Shaping a minibinder for an FMN-binding protein

The target is an FMN-binding protein from Bacteroidota, or possibly one domain of it.

Target sequence: MKIRAMSKGNRKGYCVAIFLGLFMASFTMPQQSSKLQEKIDNAIVTTYGVEDFSLEPIIIPEEMNQATKAEFSGEHFYEIVNSNGVLGYAYVGTAASMKKEFEYILMFNTDLSIKKSKVLIYRENYGRQIGSQRWLKQFIGLTPNDELTYGKNIDAIAGATISASSMTRATDEILQSIKTLKEQNIIPLK

Starting binder: DEELRRRFQRAMRRIRRMPKSERSRAKVRHTRAALRETRRNGGDPAEFARFADEQEELFADDMN

In silico complex, binder last:
Amino acid sequence: MKIRAMSKGNRKGYCVAIFLGLFMASFTMPQQSSKLQEKIDNAIVTTYGVEDFSLEPIIIPEEMNQATKAEFSGEHFYEIVNSNGVLGYAYVGTAASMKKEFEYILMFNTDLSIKKSKVLIYRENYGRQIGSQRWLKQFIGLTPNDELTYGKNIDAIAGATISASSMTRATDEILQSIKTLKEQNIIPLK
Amino acid sequence: DEELRRRFQRAMRRIRRMPKSERSRAKVRHTRAALRETRRNGGDPAEFARFADEQEELFADDMN
Repeated sequence: MKIRAMSKGNRKGYCVAIFLGLFMASFTMPQQSSKLQEKIDNAIVTTYGVEDFSLEPIIIPEEMNQATKAEFSGEHFYEIVNSNGVLGYAYVGTAASMKKEFEYILMFNTDLSIKKSKVLIYRENYGRQIGSQRWLKQFIGLTPNDELTYGKNIDAIAGATISASSMTRATDEILQSIKTLKEQNIIPLK
Repeated sequence: DEELRRRFQRAMRRIRRMPKSERSRAKVRHTRAALRETRRNGGDPAEFARFADEQEELFADDMN
């Protein structure tokens, strides 16, 4: 009963819907999706230098998704296209910060090298510096054949160990998964 | 050009004063318009996109 009362208010419904989204797992609030989509749009516009594009989900069979370390079912991995053809690819995901989660985007060239990484939504003060390109730029140019280890081939960043290691692990698992999918001819070869 | 960059910077400063919920849409709108103007003027959209991206580095609160 209390959950239903919390979902009645439209303004508080947005805040309550964050809880309900966690509680119901599959429910996506339109306002939260709209904000995330706007941040995705800006990331792609500024990274690829394009006015217009569409995201075409790359849907893989569940059997193949079970073989990947990162999640590839549903709305995570996309082909980026416009009137000129394929611009590249994007992966949109979540990773853990100290007490919460953050959303990020990995954007790829058509050869599946990383073109740019961005943090889209970050929900606490601790570790926010991982959103800086000073740290994120070290992912640029990495490929599915690379393996990443925080504090070894990815430089540490002061005061952000949990978030930075989470971002590094997420990136590594995505690159490993893309390698698997490419080897199985599930995604377009360059 | 230099004038387009200054207009874009002023727009970004105005956007920082907007309610947080409106900023992302406004940024996308202004960035798209500036890229369109760059292309019409014979400029390089990729170069302007890099400039626009650098302006975002100045706003830590944009990740909220």

None of these binders has been made or tested; all structures and binding effects are predictions.

Trial 1. Is the E56D+M63F variant a weaker or stronger partner for the target than its parent, the starting binder?

Result: Neither, by prediction, so the parent stays. In helix 3, the shorter D56 keeps the hydrogen bond to target N42 and the salt bridge to target K118. In the tail loop, F63 still rests against target V119 but trades a backbone hydrogen bond with target Y122 for packing.

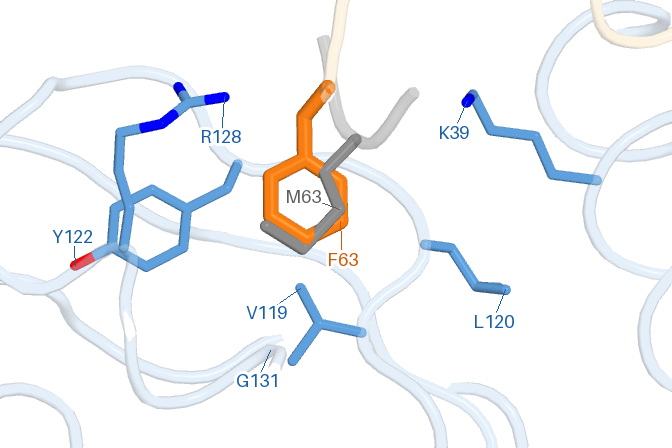
M63F, with the old side chain gray, the new one orange, and target residues including V119, Y122 and R128 blue. Each close-up shows one of several predicted models, with close polar atoms joined by dashes; the text follows the consensus of the predictions, so the two can differ.

Trial 2. Should P45M+M63L be avoided?

Result: No, predicted binding improves greatly, and this becomes the parent. L63 nestles against target V119 and Y122, keeping the backbone bond to Y122 while leaving target R128 and G131. M45, in helix 3, only grazes target G49 and E51. Leucine may fit the hydrophobic patch better, or replacing proline may help the helix; neither mutation is isolated.

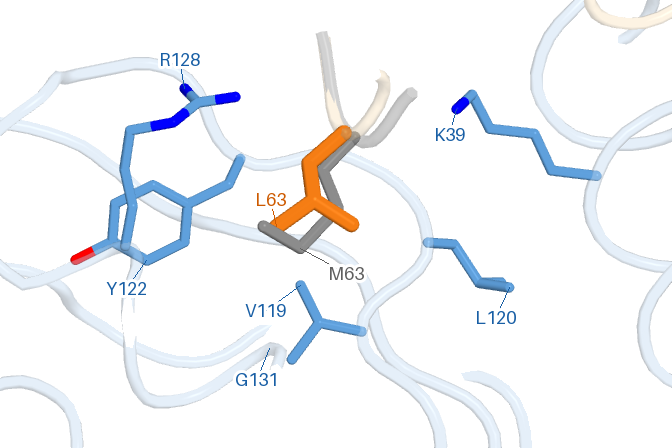
M63L among target residues V119, Y122, R128 and G131.

Trial 3. What happens to binding if we go with V28L?

Result: It is predicted to improve, and the mutation carries forward. In helix 2, valine lies against target E38, D41 and N42; leucine retains D41 and N42, and binder R32 gains a salt bridge to target D52. The longer nonpolar side chain probably fits this target helix more snugly.

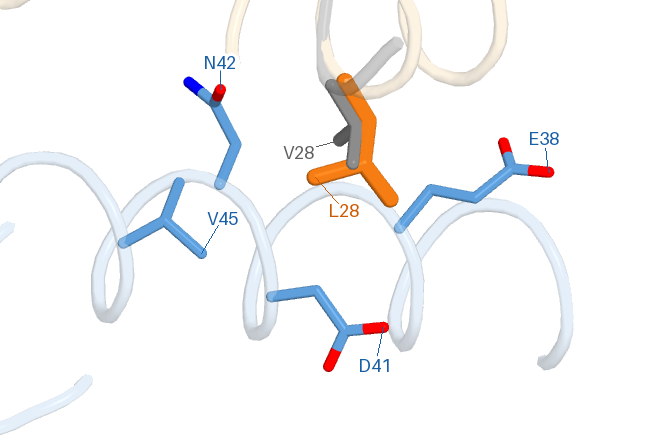
V28L beside target residues E38, D41, N42 and V45.

Trial 4. In which direction does A46E shift affinity?

Result: Neither; computed affinity holds steady, and the parent stays. Alanine at this helix 3 position has no lasting target contact, and glutamate merely brushes target Y48 and G49.

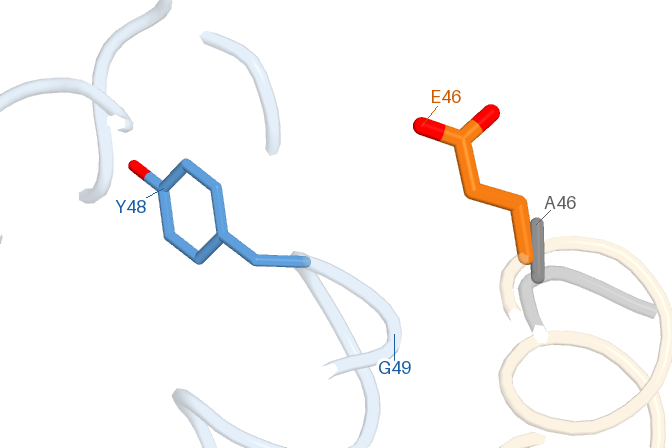
A46E with target residues Y48 and G49.

Trial 5. Should we expect R25K+E57Q to leave binding intact, or change it?

Result: Predicted binding stays intact, and the parent is kept. K25, in helix 2, still touches target E38 but loses the salt bridge. Q57, in helix 3, gives up the hydrogen bonds to target S132 and Q133. These polar links appear dispensable here.

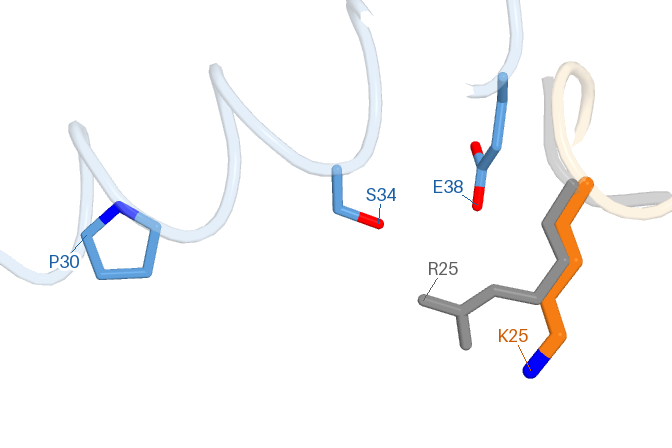
R25K with target residues P30, S34 and E38.

Trial 6. Suppose someone swaps in K27I+A49G+E56Q+D62P. Is that an upgrade?

Result: Yes, a predicted upgrade, and the new parent. Q56 forms a hydrogen bond to target N42, which the parent's glutamate hardly reaches. I27 in helix 2 stays marginal, G49 in helix 3 eases off target T46, and P62 in the tail keeps the backbone bond to target K39. Binder M45 now settles against target G49. The neutral amide may suit N42, and proline may steady the tail, but the credit cannot be divided.

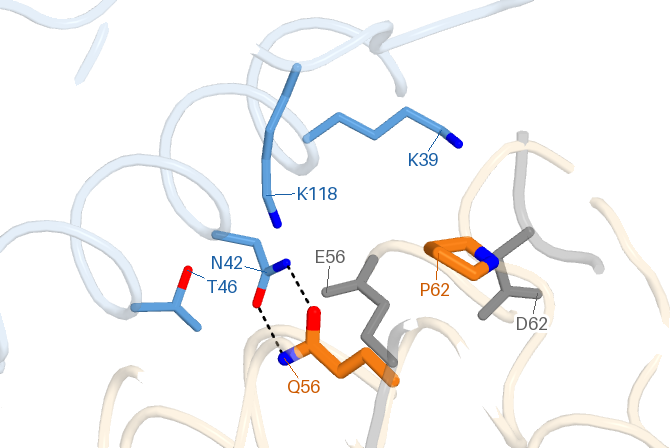
E56Q+D62P with target residues K39, N42, T46 and K118.

Trial 7. Does T38V+R50A make a weaker or stronger partner?

Result: Apparently neither, as modelled, so the parent stays. Binder position 38, in helix 2, makes no stable contact either way, and position 50, in helix 3, only skims target T46.

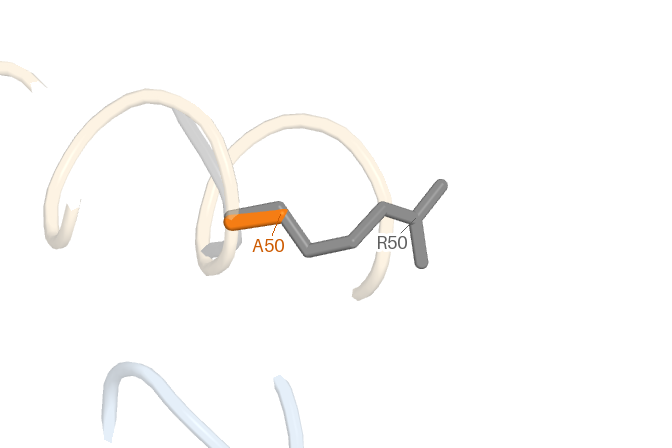
R50A, with no target residue close enough to draw.

Trial 8. Should S21E+A46E be avoided?

Result: Not necessarily; the pair is predicted to be neutral and is not kept. Binder position 21, in helix 2, remains off the interface. E46 forms a salt bridge to target K115, where alanine only grazes target G49, yet no benefit follows.

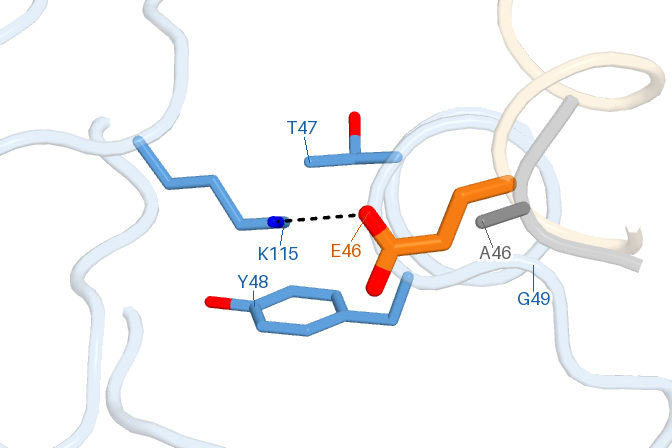
A46E with target residues T47, Y48, G49 and K115.

Trial 9. What happens to binding with R7E+S21E?

Result: Nothing much, by prediction, and the parent stays. Neither binder position 7, in helix 1, nor position 21 engages the target before or after, which probably explains why the added negative charge is tolerated.

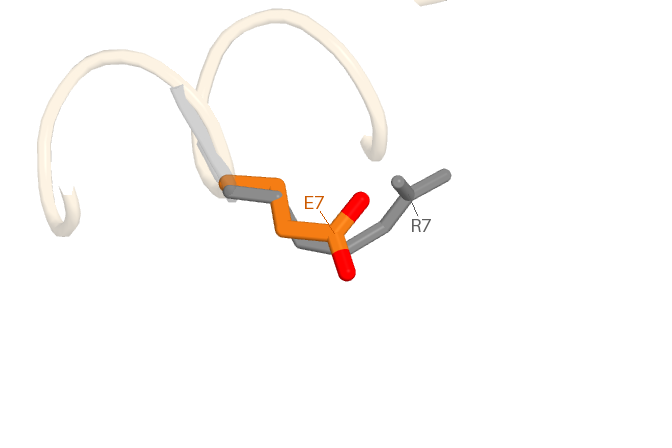
R7E, with no target residue near enough to show.

Trial 10. Which way does R32M+A52E+E57K+L63D shift affinity?

Result: Sharply downward in the prediction, so the parent stays. The variant cannot be placed reliably on the target, leaving its contacts unknown. In the parent, R32 in helix 2 bonds to the backbone of target E51, A52 in helix 3 lies near target T46, E57 bonds to target S132 and Q133, and L63 covers target V119. A charge on that hydrophobic spot is one plausible cause among several.

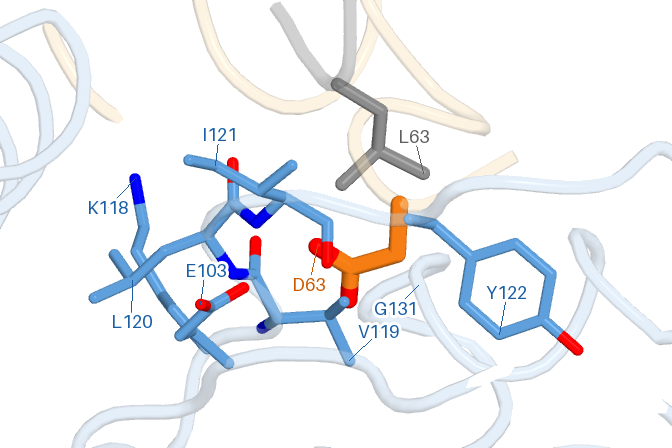
L63D, with the variant laid onto the parent's pose, near target V119, L120, I121 and Y122.

Trial 11. Does A46E+R50A leave binding intact, or change it?

Result: Modelled binding is intact, and the parent stays. E46 again pairs with target K115. Binder position 50 hardly meets target T46 as either arginine or alanine, so the long side chain seems unnecessary.

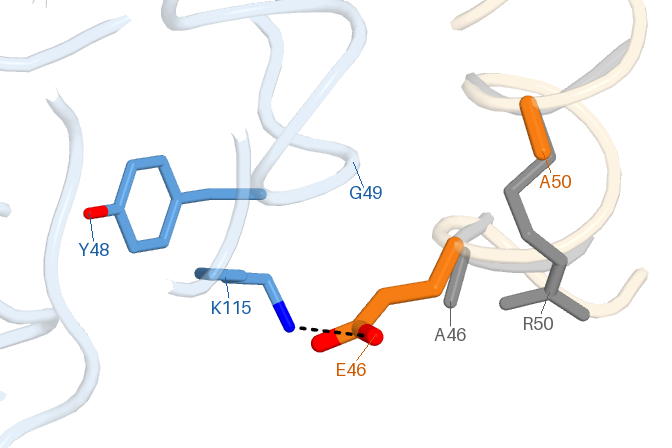
A46E+R50A with target residues Y48, G49 and K115.

Trial 12. Would swapping in R36K+A52I be an upgrade?

Result: No, a large predicted downgrade, and it is discarded. K36, in helix 2, still leans on target E51 but loses arginine's salt bridge. I52 presses on target T46, which alanine scarcely touches, while binder D53 loses its packing there. Either crowding or the lost charge pair could be responsible.

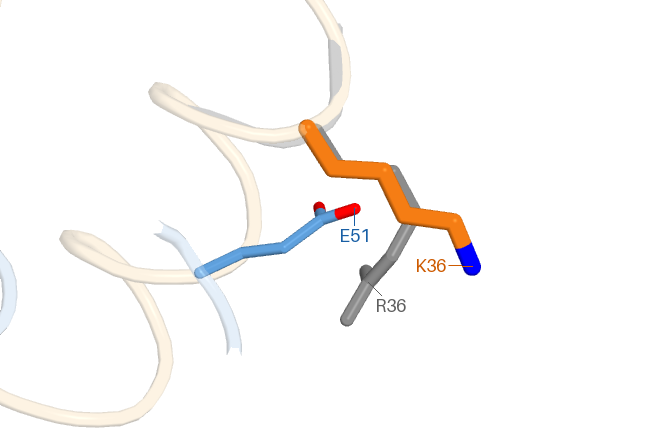
R36K beside target residue E51.

Trial 13. Is the current parent a weaker or stronger partner with A46E alone?

Result: Neither, by prediction, so alanine stays. The salt bridge to target K115 appears, while binder T31 loses its hydrogen bond to target N42. A peripheral charge pair may gain little over contact with water.

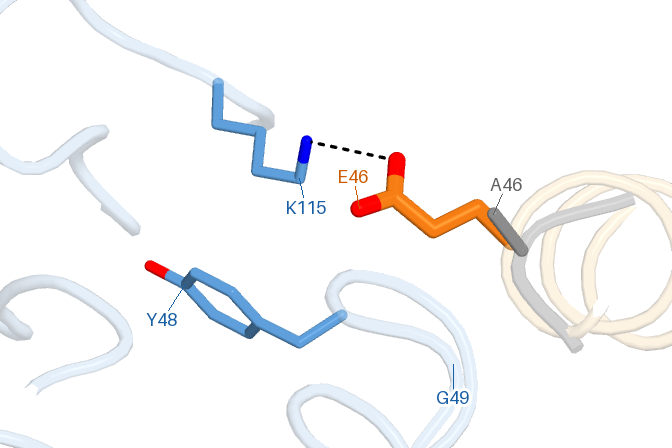
A46E near target residues Y48, G49 and K115.

Trial 14. Should Q56D be avoided?

Result: Yes, predicted binding drops, and glutamine stays. Aspartate exchanges the hydrogen bond to target N42 for a salt bridge to target K118. Binder D53 also stops packing against target T46, and binder E57 loses its bond to the backbone of target Q133. The longer, neutral side chain seems to seat helix 3 better.

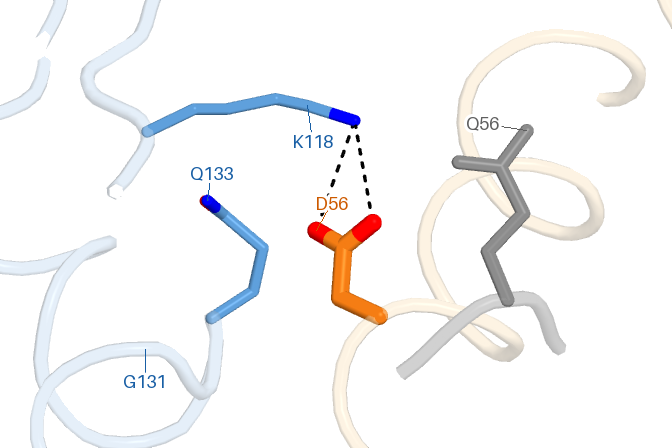
Q56D, with the parent laid onto the new pose, near target K118, G131 and Q133.

Trial 15. What happens to binding if we choose N64T?

Result: It is computed to be roughly unchanged, and the parent stays. The binder's terminal residue bonds to target K35 through its backbone, which threonine supplies as readily as asparagine.

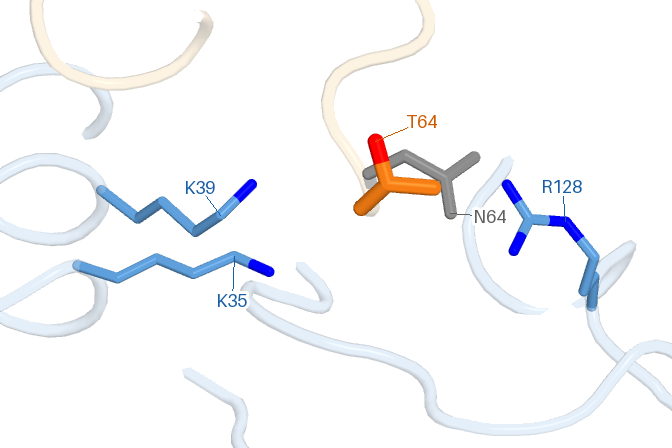
N64T with target residues K35, K39 and R128.

Trial 16. In which direction does L28V+R32E+E57Q+L63M move affinity?

Result: Expected affinity falls steeply, and the parent stays. No dependable bound arrangement emerges, so new contacts cannot be read. The set undoes the favorable L28, removes the leucine on target V119, and puts an acid at binder position 32, where target E51 and D52 might repel it. E57Q, tolerated in trial 5, is a less likely cause.

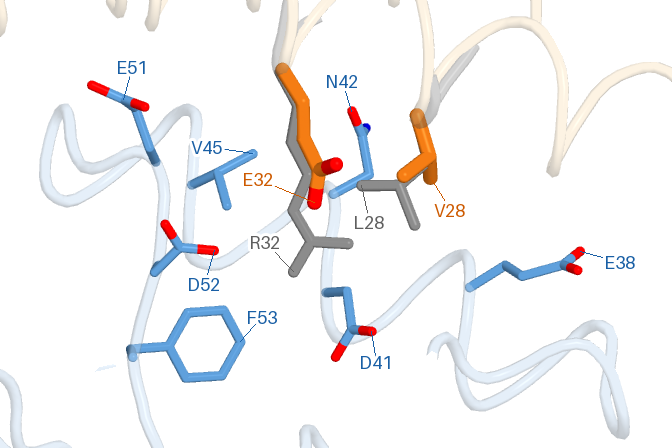
L28V+R32E, with the variant laid onto the parent's pose, near target D41, N42, E51 and D52.

Trial 17. Should we expect I27K+L28V+Q56D+P62D to preserve binding, or change it?

Result: Change it, much for the worse by prediction, so the parent stays. The contacts explain little: K27 still grazes target N42, D56 bonds to it, and D62 keeps the backbone bond to target K39. V28 does lose target E38, and binder M45 slips off target G49. Trials 3 and 14 suggest that L28V and Q56D both contribute.

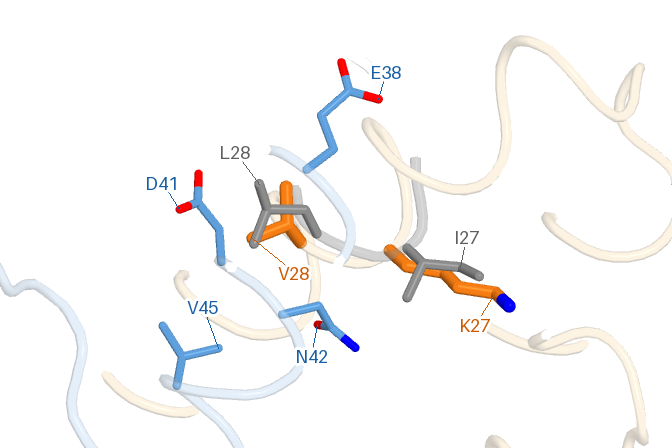
I27K+L28V with target residues E38, D41, N42 and V45.

Trial 18. Suppose R36H+N64D goes in. Is that an upgrade?

Result: No, the prediction is more of a wash, and the parent stays. H36 remains against target E51, with a hydrogen bond replacing the salt bridge, while D64 trades its backbone bond to target K35 for a salt bridge. Unless D64 compensates, binder position 36 needs no charge pair, which casts suspicion on A52I in trial 12.

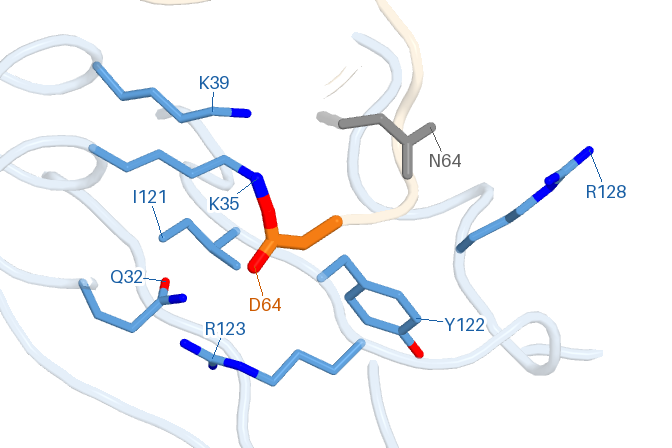
N64D among target residues including K35, K39, R123 and R128.

The best design is the one from trial 6, carrying K27I+V28L+P45M+A49G+E56Q+D62P+M63L. It is predicted to bind far better than the starting binder, with a confidently modelled interface.

Final binder: DEELRRRFQRAMRRIRRMPKSERSRAILRHTRAALRETRRNGGDMAEFGRFADEQQELFADPLN

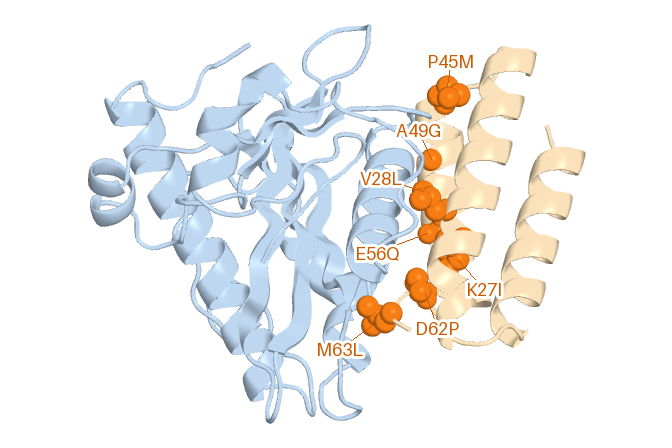
The final complex, with the target pale blue, the binder pale orange, and side chains that differ from the start as orange spheres.

The predictions favor nonpolar packing surrounded by polar contacts. The clearest preferences are leucine at binder position 28, against target E38, D41 and N42, and glutamine at 56, hydrogen bonded to target N42. Binder L63 on target V119 and M45 on target G49 are favored as a pair, while binder I27, G49 and P62 have support only in combination. The interface also rests on binder residues never varied: L35 against target V45, R39 paired with target E51, and D53 paired with target K116 and K118.

The predictions argue against valine at binder position 28 and aspartate in place of Q56. Less certainly, since these mutations come in groups, they favor keeping arginine at 32, a small residue at 52 and no charge at 63. The changes tried at binder positions 7, 21, 25, 38, 46, 50 and 64 bring no predicted gain, even when they add a salt bridge.